# Mutating a helical minibinder against SsrA-binding protein

A lone tryptophan near the end of a long helix marks one edge of the site on the target, bacterial SsrA-binding protein. The binder is an 83-residue miniprotein with two helices joined by a loop. All structures and outcomes described here are computed rather than measured, with each effect judged at the predicted interface.

Target sequence: MSKPKPKQALTSYSKNKKAYHAYEILEKYEAGIVLTGEEVKSIRTGQSNLKGSFVDISGDEAFLNEAHISRYKFSSNKDYNPTRKRKLLLHIKEILKISQAIAQKGVTAIPLEFYGKGHLIKMEIGICRGKKLYDKRETLKKRDQEMEIKIQLKRWQR

Starting binder: GEEGEEEEEEDEEKEEKLEIIQPEIISLRNQIKTLKRLLEKVESMEVSSKRGKKKQKKFKRMIKKLLKEKEEYLEYLKKERNQ

Co-folded model of the target and the binder:
Amino acid sequence: MSKPKPKQALTSYSKNKKAYHAYEILEKYEAGIVLTGEEVKSIRTGQSNLKGSFVDISGDEAFLNEAHISRYKFSSNKDYNPTRKRKLLLHIKEILKISQAIAQKGVTAIPLEFYGKGHLIKMEIGICRGKKLYDKRETLKKRDQEMEIKIQLKRWQR
Amino acid sequence: GEEGEEEEEEDEEKEEKLEIIQPEIISLRNQIKTLKRLLEKVESMEVSSKRGKKKQKKFKRMIKKLLKEKEEYLEYLKKERNQ
Repeated sequence: MSKPKPKQALTSYSKNKKAYHAYEILEKYEAGIVLTGEEVKSIRTGQSNLKGSFVDISGDEAFLNEAHISRYKFSSNKDYNPTRKRKLLLHIKEILKISQAIAQKGVTAIPLEFYGKGHLIKMEIGICRGKKLYDKRETLKKRDQEMEIKIQLKRWQR
Repeated sequence: GEEGEEEEEEDEEKEEKLEIIQPEIISLRNQIKTLKRLLEKVESMEVSSKRGKKKQKKFKRMIKKLLKEKEEYLEYLKKERNQ
């Protein structure tokens, strides 16, 4: 079975339009996202906002930070945090690539869009560079020294 | 709570700059926290051999250097945000 990837047939629930203007998008990834059923309902009714959000890597996992998904109107959960950190579902190879990219100065992983794919909600992630901040600044550290340290330390400690 | 606030406002160029800078500041703070925990882990390792102690000191130095570089960049970004 082939993997379909038709964006035209997919329903867009939220789009980070300002990111396309403010950033140079270097690369894109599609991620799954771990949501509660009520969060899914909120997203499908347009109650989400990606402005100011970003993707970060912790350990071998990727997380969506600062995205606003409103509390579902009929929810009984009074302790709901609309900007809670949410786990993203990506292949480990993709997590490593994103981790290496965002360790560079001026590079951030930015959520670009929530959309529907079947009964699931997916998110498009852009590896982004701010257009105004880095055009004159030299990128001195392209090597991923942080990852190298972690690898060498693991081997030393077993 | 007390959140709420928001305030103004007004310069379109400043707002656009803030939208770019703020996510990078938050991500960089998380990277710094991760490195600090790694440094604590290396500092807490019990190493008895002289060769092991040399490696432990090398790792501590490398992590501290990377932390200093990221903290300086964080300070730079904070100044850019304030403009």

Each variant is made from, and compared with, the working design, which is initially the starting binder.

## 1. Positions 15, 35 and 63

This variant changes binder glutamate 15 to methionine, leucine 35 to tyrosine and isoleucine 63 to methionine. The original residues respectively graze target Lys18, rest against Glu146 and cover Ile149. The modelled interaction gets much weaker. No reliable binding arrangement emerges, and the loss cannot be assigned to any one mutation.

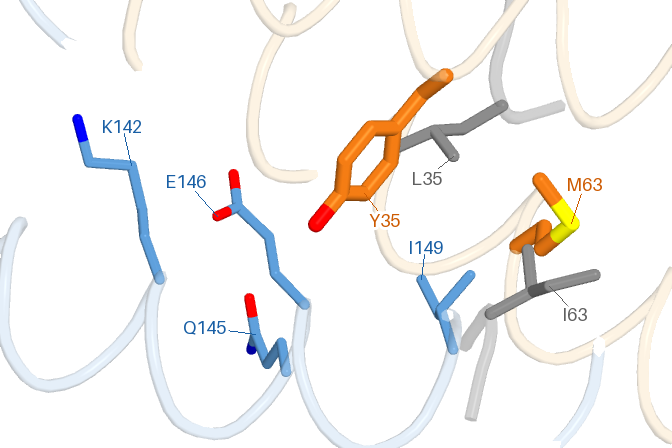
Leucine 35 to tyrosine and isoleucine 63 to methionine near target Glu146 and Ile149, with old side chains gray, new ones orange and target residues blue. The close-ups each come from a single predicted structure, whose polar contacts are dashed; only those that persist from model to model count as bonds in the text.

## 2. Positions 27 and 59

The binder mutations are serine 27 to tyrosine, against target Phe54, and phenylalanine 59 to glutamine, on the second helix against target Gln152, Leu153 and Trp156. The pair is predicted to destabilize the complex severely, leaving the binder's placement uncertain. Crowding beside Phe54 or the loss of an aromatic packing surface could each be responsible.

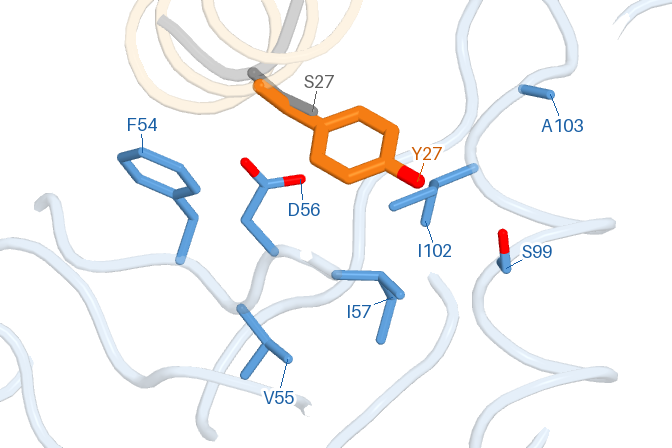
Serine 27 to tyrosine, overlaid on the earlier pose, near target Phe54, Asp56 and Ile102.

## 3. Positions 21 and 27

On the binder's first helix, isoleucine 21 to histidine accompanies serine 27 to aspartate. The isoleucine touches target Leu133, and the serine Phe54. The modelled interaction weakens, and no dependable pose is found. Both mutations increase polarity beside a hydrophobic target residue, which may be unfavorable.

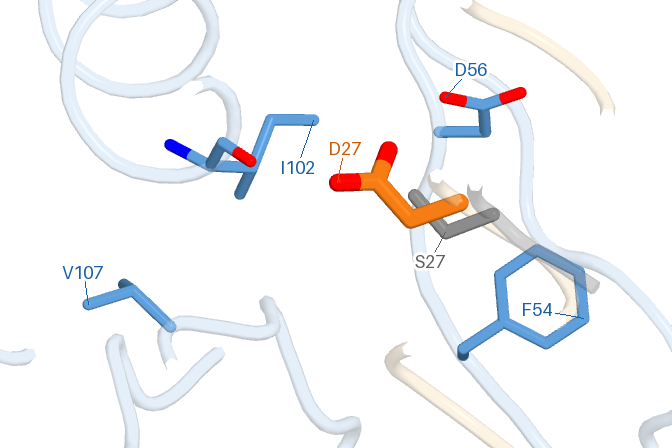
Serine 27 to aspartate, superimposed on the earlier pose, near target Phe54 and Asp56.

## 4. Positions 20, 24 and 76

Here the binder changes isoleucine 20 to valine, glutamate 24 to serine and tyrosine 76 to glutamate. The isoleucine sits among target Ala22, Tyr23, Gly130 and Leu133, the original glutamate hydrogen-bonds to the target's Gly106 backbone, and the tyrosine has no consistent partner. The variant is predicted to destabilize the complex. Its contacts are unresolved, although losing the backbone hydrogen bond is a possible cause.

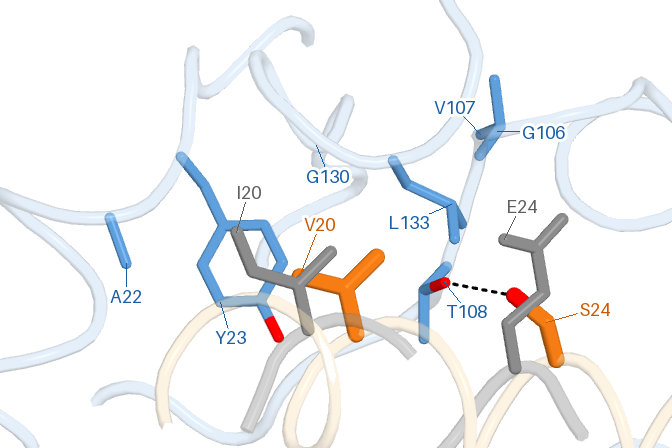
Isoleucine 20 to valine and glutamate 24 to serine near target Tyr23, Gly106 and Leu133.

## 5. Position 31

Glutamine 31 to arginine replaces a binder side chain that hydrogen-bonds to the backbone of target Ile102. The modelled interaction gets weaker, and the binder cannot be placed with confidence. Since this mutation stands alone, it suggests that a neutral amide suits the spot better than a longer, charged group.

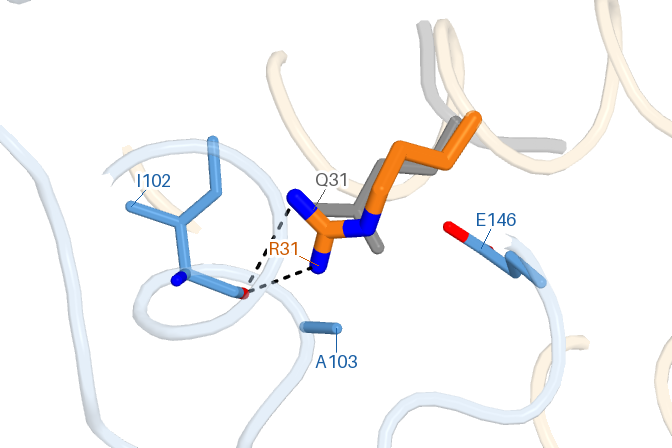
Glutamine 31 to arginine beside target Ile102, Ala103 and Glu146.

## 6. Positions 17, 19 and 24

This variant combines binder lysine 17 to glycine, glutamate 19 to aspartate and glutamate 24 to lysine. The old residues respectively brush target Leu133, form salt bridges with Lys18 and Lys51, and hydrogen-bond to the Gly106 backbone. The predicted complex is destabilized, with no settled geometry. Glycine may loosen the helix, and the charge reversal may suit this lysine-rich target poorly.

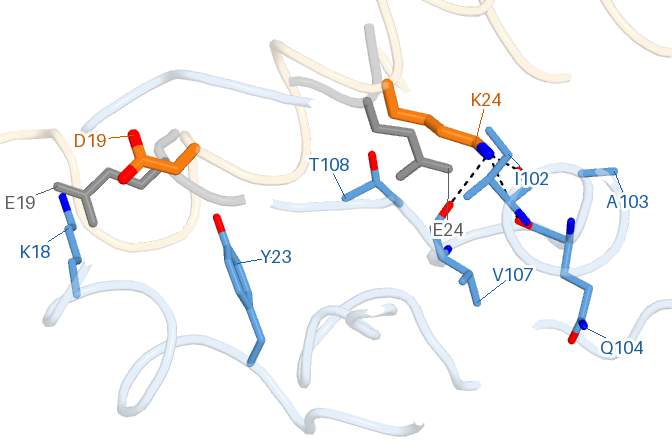
Glutamate 24 to lysine and glutamate 19 to aspartate near target Lys18, Tyr23 and Thr108.

## 7. Positions 13, 15 and 63

The binder receives glutamate 13 to methionine, glutamate 15 to arginine and isoleucine 63 to leucine. The glutamates only skim target Lys132 and Lys18, while the isoleucine lies against Ile149. A much weaker modelled interaction results, without a trustworthy pose. Removing negative charge near the lysines or altering the shape presented to Ile149 might contribute.

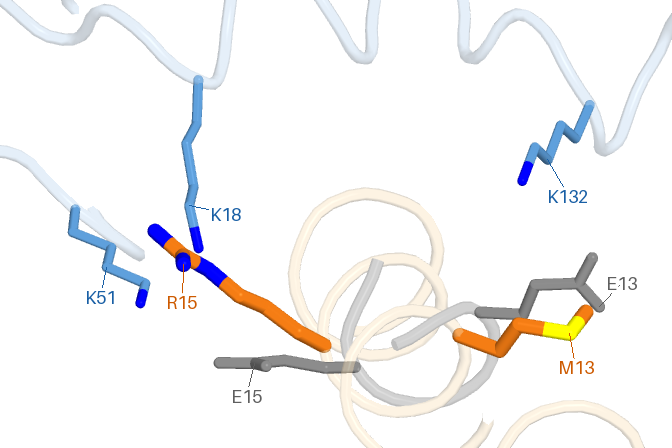
Glutamate 13 to methionine and glutamate 15 to arginine, overlaid on the earlier pose, near target Lys18, Lys51 and Lys132.

## 8. Positions 23, 24 and 62

Binder proline 23 to valine comes with glutamate 24 to aspartate and methionine 62 to arginine. The proline lightly meets the target surface around Gly52 and Phe54, the glutamate bonds to Gly106, and the methionine contacts Ile149. Together they are predicted to destabilize the complex. The new contacts are uncertain, but aspartate may fall short of Gly106, and arginine would bring charge to a nonpolar contact.

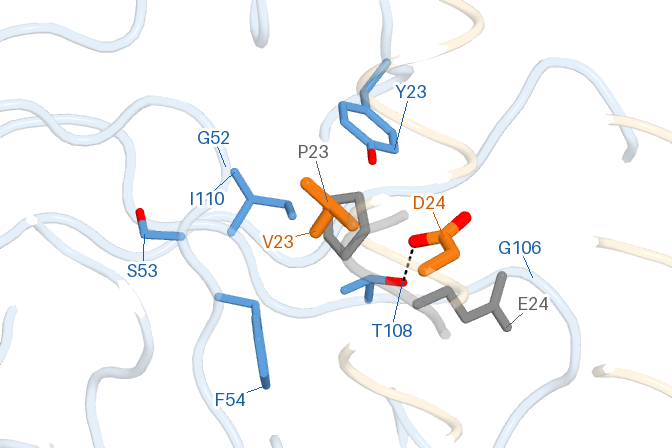
Glutamate 24 to aspartate and proline 23 to valine near target Gly52, Phe54 and Gly106.

## 9. Positions 21 and 70

The binder mutations are isoleucine 21 to alanine, against target Leu133, and lysine 70 to isoleucine, just within reach of target Ala103 and Glu146. The modelled interaction weakens and yields no clear arrangement. Both replacements of binder Ile21 accompany losses, hinting that its hydrophobic bulk is useful, although neither is tested alone.

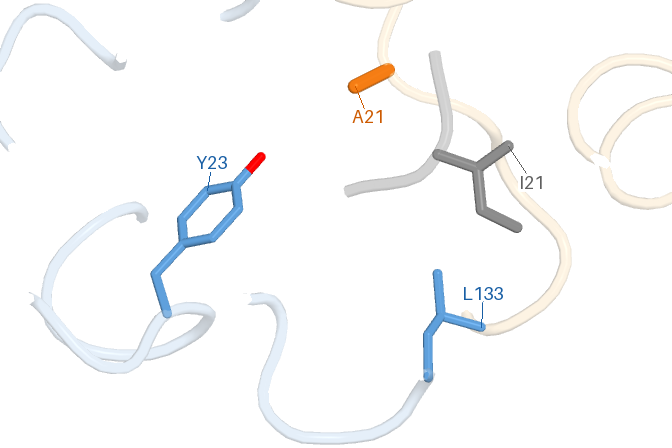
Isoleucine 21 to alanine, placed on the earlier pose, near target Tyr23 and Leu133.

## 10. Position 35

Leucine 35 to alanine shortens a first-helix binder side chain that leans on target Glu146. The modelled interaction is essentially unchanged, and the starting binder remains the working design. Alanine hardly reaches Glu146, while binder Glu16 picks up contact with target Ala22. The leucine's packing apparently contributes little.

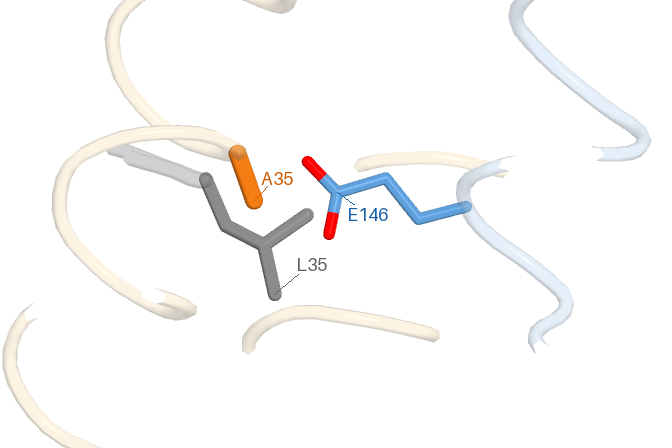
Leucine 35 to alanine opposite target Glu146.

## 11. Position 19

Glutamate 19 to phenylalanine replaces the first-helix binder residue that forms salt bridges with target Lys18 and Lys51. The mutation is predicted to stabilize the complex, and this variant becomes the working design.

The ring lies against both lysines and against target Ala19, Ala22 and Tyr23. Elsewhere, binder Glu16 gains contact with target Ala22, and binder Leu66 with target Gln145. Lysine has a hydrocarbon stem beneath its charge, so covering this partly nonpolar patch is probably worth more than the salt bridges, for which water competes.

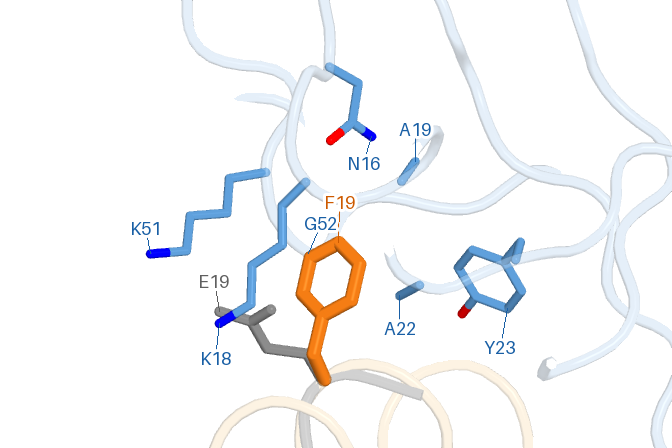
Glutamate 19 to phenylalanine among target Lys18, Ala19, Ala22, Tyr23 and Lys51.

## 12. Position 70

On the binder's second helix, lysine 70 to arginine alters a residue in marginal contact with target Ala103 and Glu146. The modelled interaction gets weaker, so lysine stays. Arginine forms a salt bridge with Glu146, an apparent gain that leaves the result unexplained.

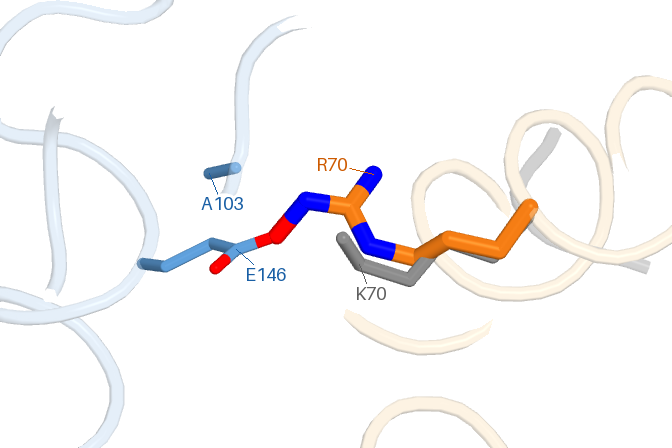
Lysine 70 to arginine near target Ala103 and Glu146.

## 13. Positions 20 and 55

This variant pairs binder isoleucine 20 to alanine with lysine 55 to tyrosine. The isoleucine nestles among target Ala22, Tyr23, Gly130 and Leu133, and the lysine runs along Trp156. The combination is predicted to destabilize the complex strongly.

Alanine retains only Tyr23, whereas tyrosine preserves the Trp156 contact. Binder Ser27, Leu35 and Leu66 also lose their packing against target Phe54, Glu146 and Gln145, respectively. An underfilled patch around binder position 20 is the likelier cause, though the tyrosine may share responsibility.

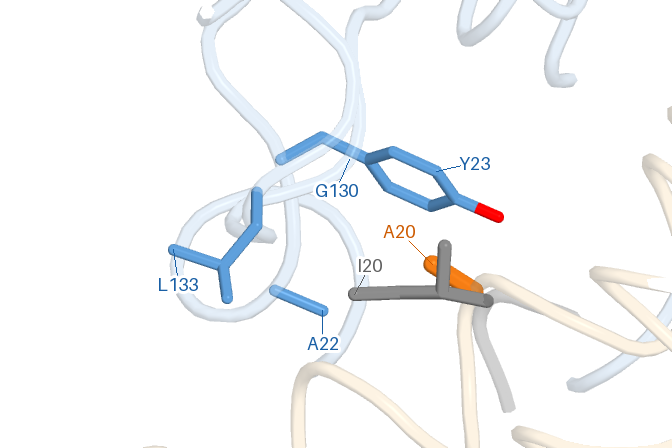
Isoleucine 20 to alanine among target Ala22, Tyr23, Gly130 and Leu133.

## 14. Position 19

Phenylalanine 19 to tryptophan enlarges the binder ring that covers target Lys18, Ala19, Ala22, Tyr23 and Lys51. The modelled interaction becomes far weaker, and phenylalanine is retained. Tryptophan engages only the lysines. Binder Glu15 also loses a salt bridge to target Lys18, and binder Leu66 parts from target Gln145. The larger ring probably cannot settle into the same space.

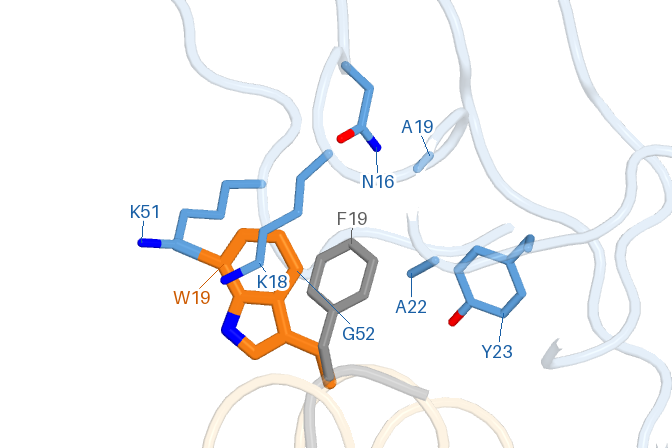
Phenylalanine 19 to tryptophan beside target Lys18, Ala22, Tyr23 and Lys51.

## 15. Positions 16, 20 and 26

The binder's first helix changes glutamate 16 to aspartate, isoleucine 20 to valine and isoleucine 26 to arginine. The old residues respectively contact target Ala22, the patch around Tyr23, and Phe54. The modelled interaction gets stronger, and all three mutations enter the working design.

Aspartate forms a salt bridge with target Lys18, valine holds Tyr23 and Gly130, and arginine stays against Phe54. Binder Asn30 gains packing with target Asp56, while binder Pro23 and Leu66 lose theirs with target Phe54 and Gln145. The new charge pair may outweigh the lost packing, but no mutation can be credited separately.

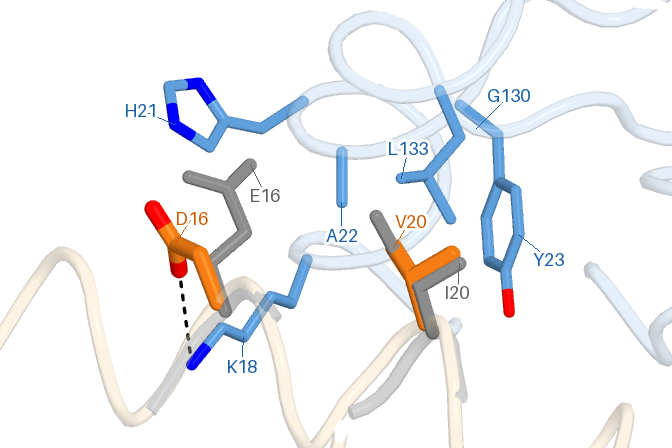
Isoleucine 20 to valine and glutamate 16 to aspartate near target Lys18, Ala22, Tyr23 and Gly130.

## 16. Positions 26, 52 and 66

Binder arginine 26 to isoleucine is combined with glycine 52 to aspartate and leucine 66 to methionine. The arginine rests on target Phe54, the glycine grazes Trp156, and the leucine meets Glu146. This set is predicted to destabilize the complex and is not kept.

Each replacement keeps its predecessor's partner, and methionine also reaches target Ile149. Binder Pro23 regains target Phe54, while binder Asn30 loses its packing with target Asp56. These shifts reverse those accompanying the arginine's introduction, suggesting that it helps, although its effect is not isolated.

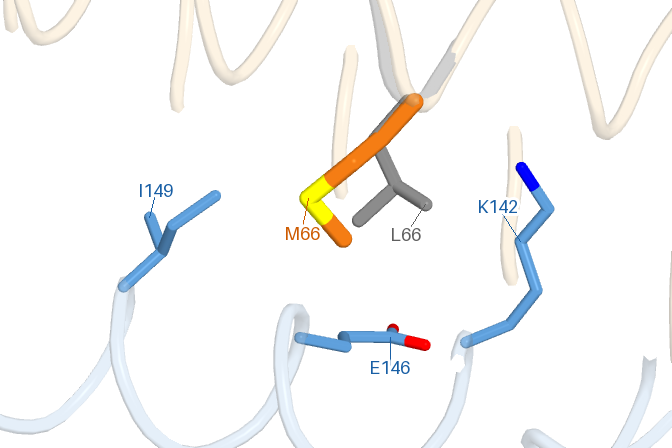
Leucine 66 to methionine near target Lys142, Glu146 and Ile149.

## 17. Positions 23 and 35

The binder mutations are proline 23 to valine and leucine 35 to tyrosine. The proline sits loosely over the target surface around Gly52 and Phe54, and the leucine now lacks a persistent partner. The pair is predicted to stabilize the complex and is carried forward.

Valine fits against target Gly52 and Phe54, and tyrosine hydrogen-bonds to Glu146. Binder Glu12 reaches target His21, and binder Arg26 bonds to the target's Gly52 backbone. Binder Phe19 exchanges target Ala19, Ala22 and Tyr23 for Gly52. Removing proline may let the helix reseat, while tyrosine offers the carboxylate a donor that leucine and alanine lack. Each mutation appears earlier in a losing variant (1 or 8), so context probably matters.

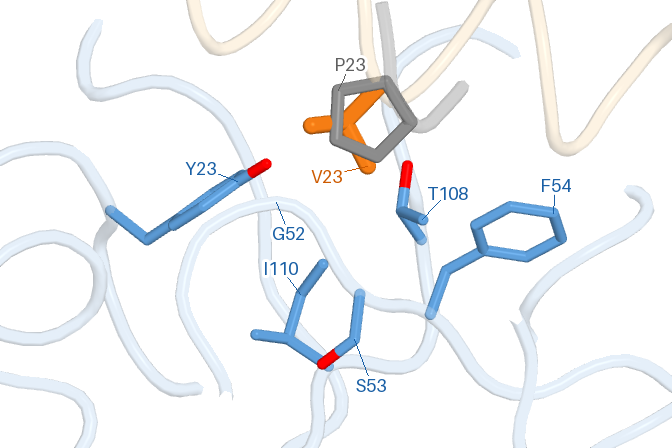
Proline 23 to valine near target Tyr23, Gly52, Phe54 and Ile110.

## The resulting design and the target's preferences

Variant 17 is the best design overall, with a confidently predicted interface and a much stronger modelled interaction than the starting binder. It carries glutamate 16 to aspartate, glutamate 19 to phenylalanine, isoleucine 20 to valine, proline 23 to valine, isoleucine 26 to arginine and leucine 35 to tyrosine.

Final binder: GEEGEEEEEEDEEKEDKLFVIQVEIRSLRNQIKTYKRLLEKVESMEVSSKRGKKKQKKFKRMIKKLLKEKEEYLEYLKKERNQ

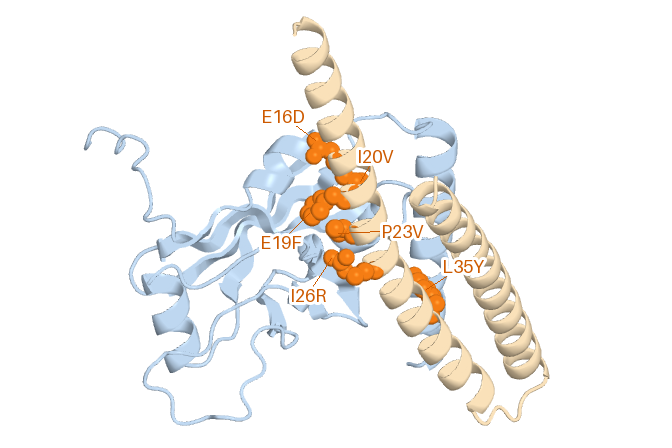
The final complex, with the target pale blue, the binder pale orange and side chains that differ from the start as orange spheres.

On the binder's first helix, the predictions favor phenylalanine at position 19 against target Lys18 and Lys51, the only gain traced to a single mutation. Branched nonpolar residues at binder positions 20 and 23 cover target Tyr23, Gly130, Gly52 and Phe54. Around them, the favored design pairs binder Asp16 with target Lys18, Glu24 with the target's Gly106 backbone, Arg26 with target Phe54 and Glu66, and Asn30 with target Asp56 and Asn65.

Along the target's long helix, Ile149, Leu153 and Trp156 are met by hydrophobic binder residues: Leu38, Val42, Met45, Val47, Phe59 and Met62, most of them untested by mutation. Target Glu146 takes a hydrogen bond from binder Tyr35 and a salt bridge from binder Lys70.

The predictions disfavor tryptophan at binder position 19 and arginine at 31 or 70. Combined mutations argue more tentatively against alanine at 20, polar residues at 59 or 62, and replacing binder Ile21, Glu24, Ser27 or Ile63. Overall, they favor side chains sized to the target's nonpolar patches, with well-placed polar partners alongside.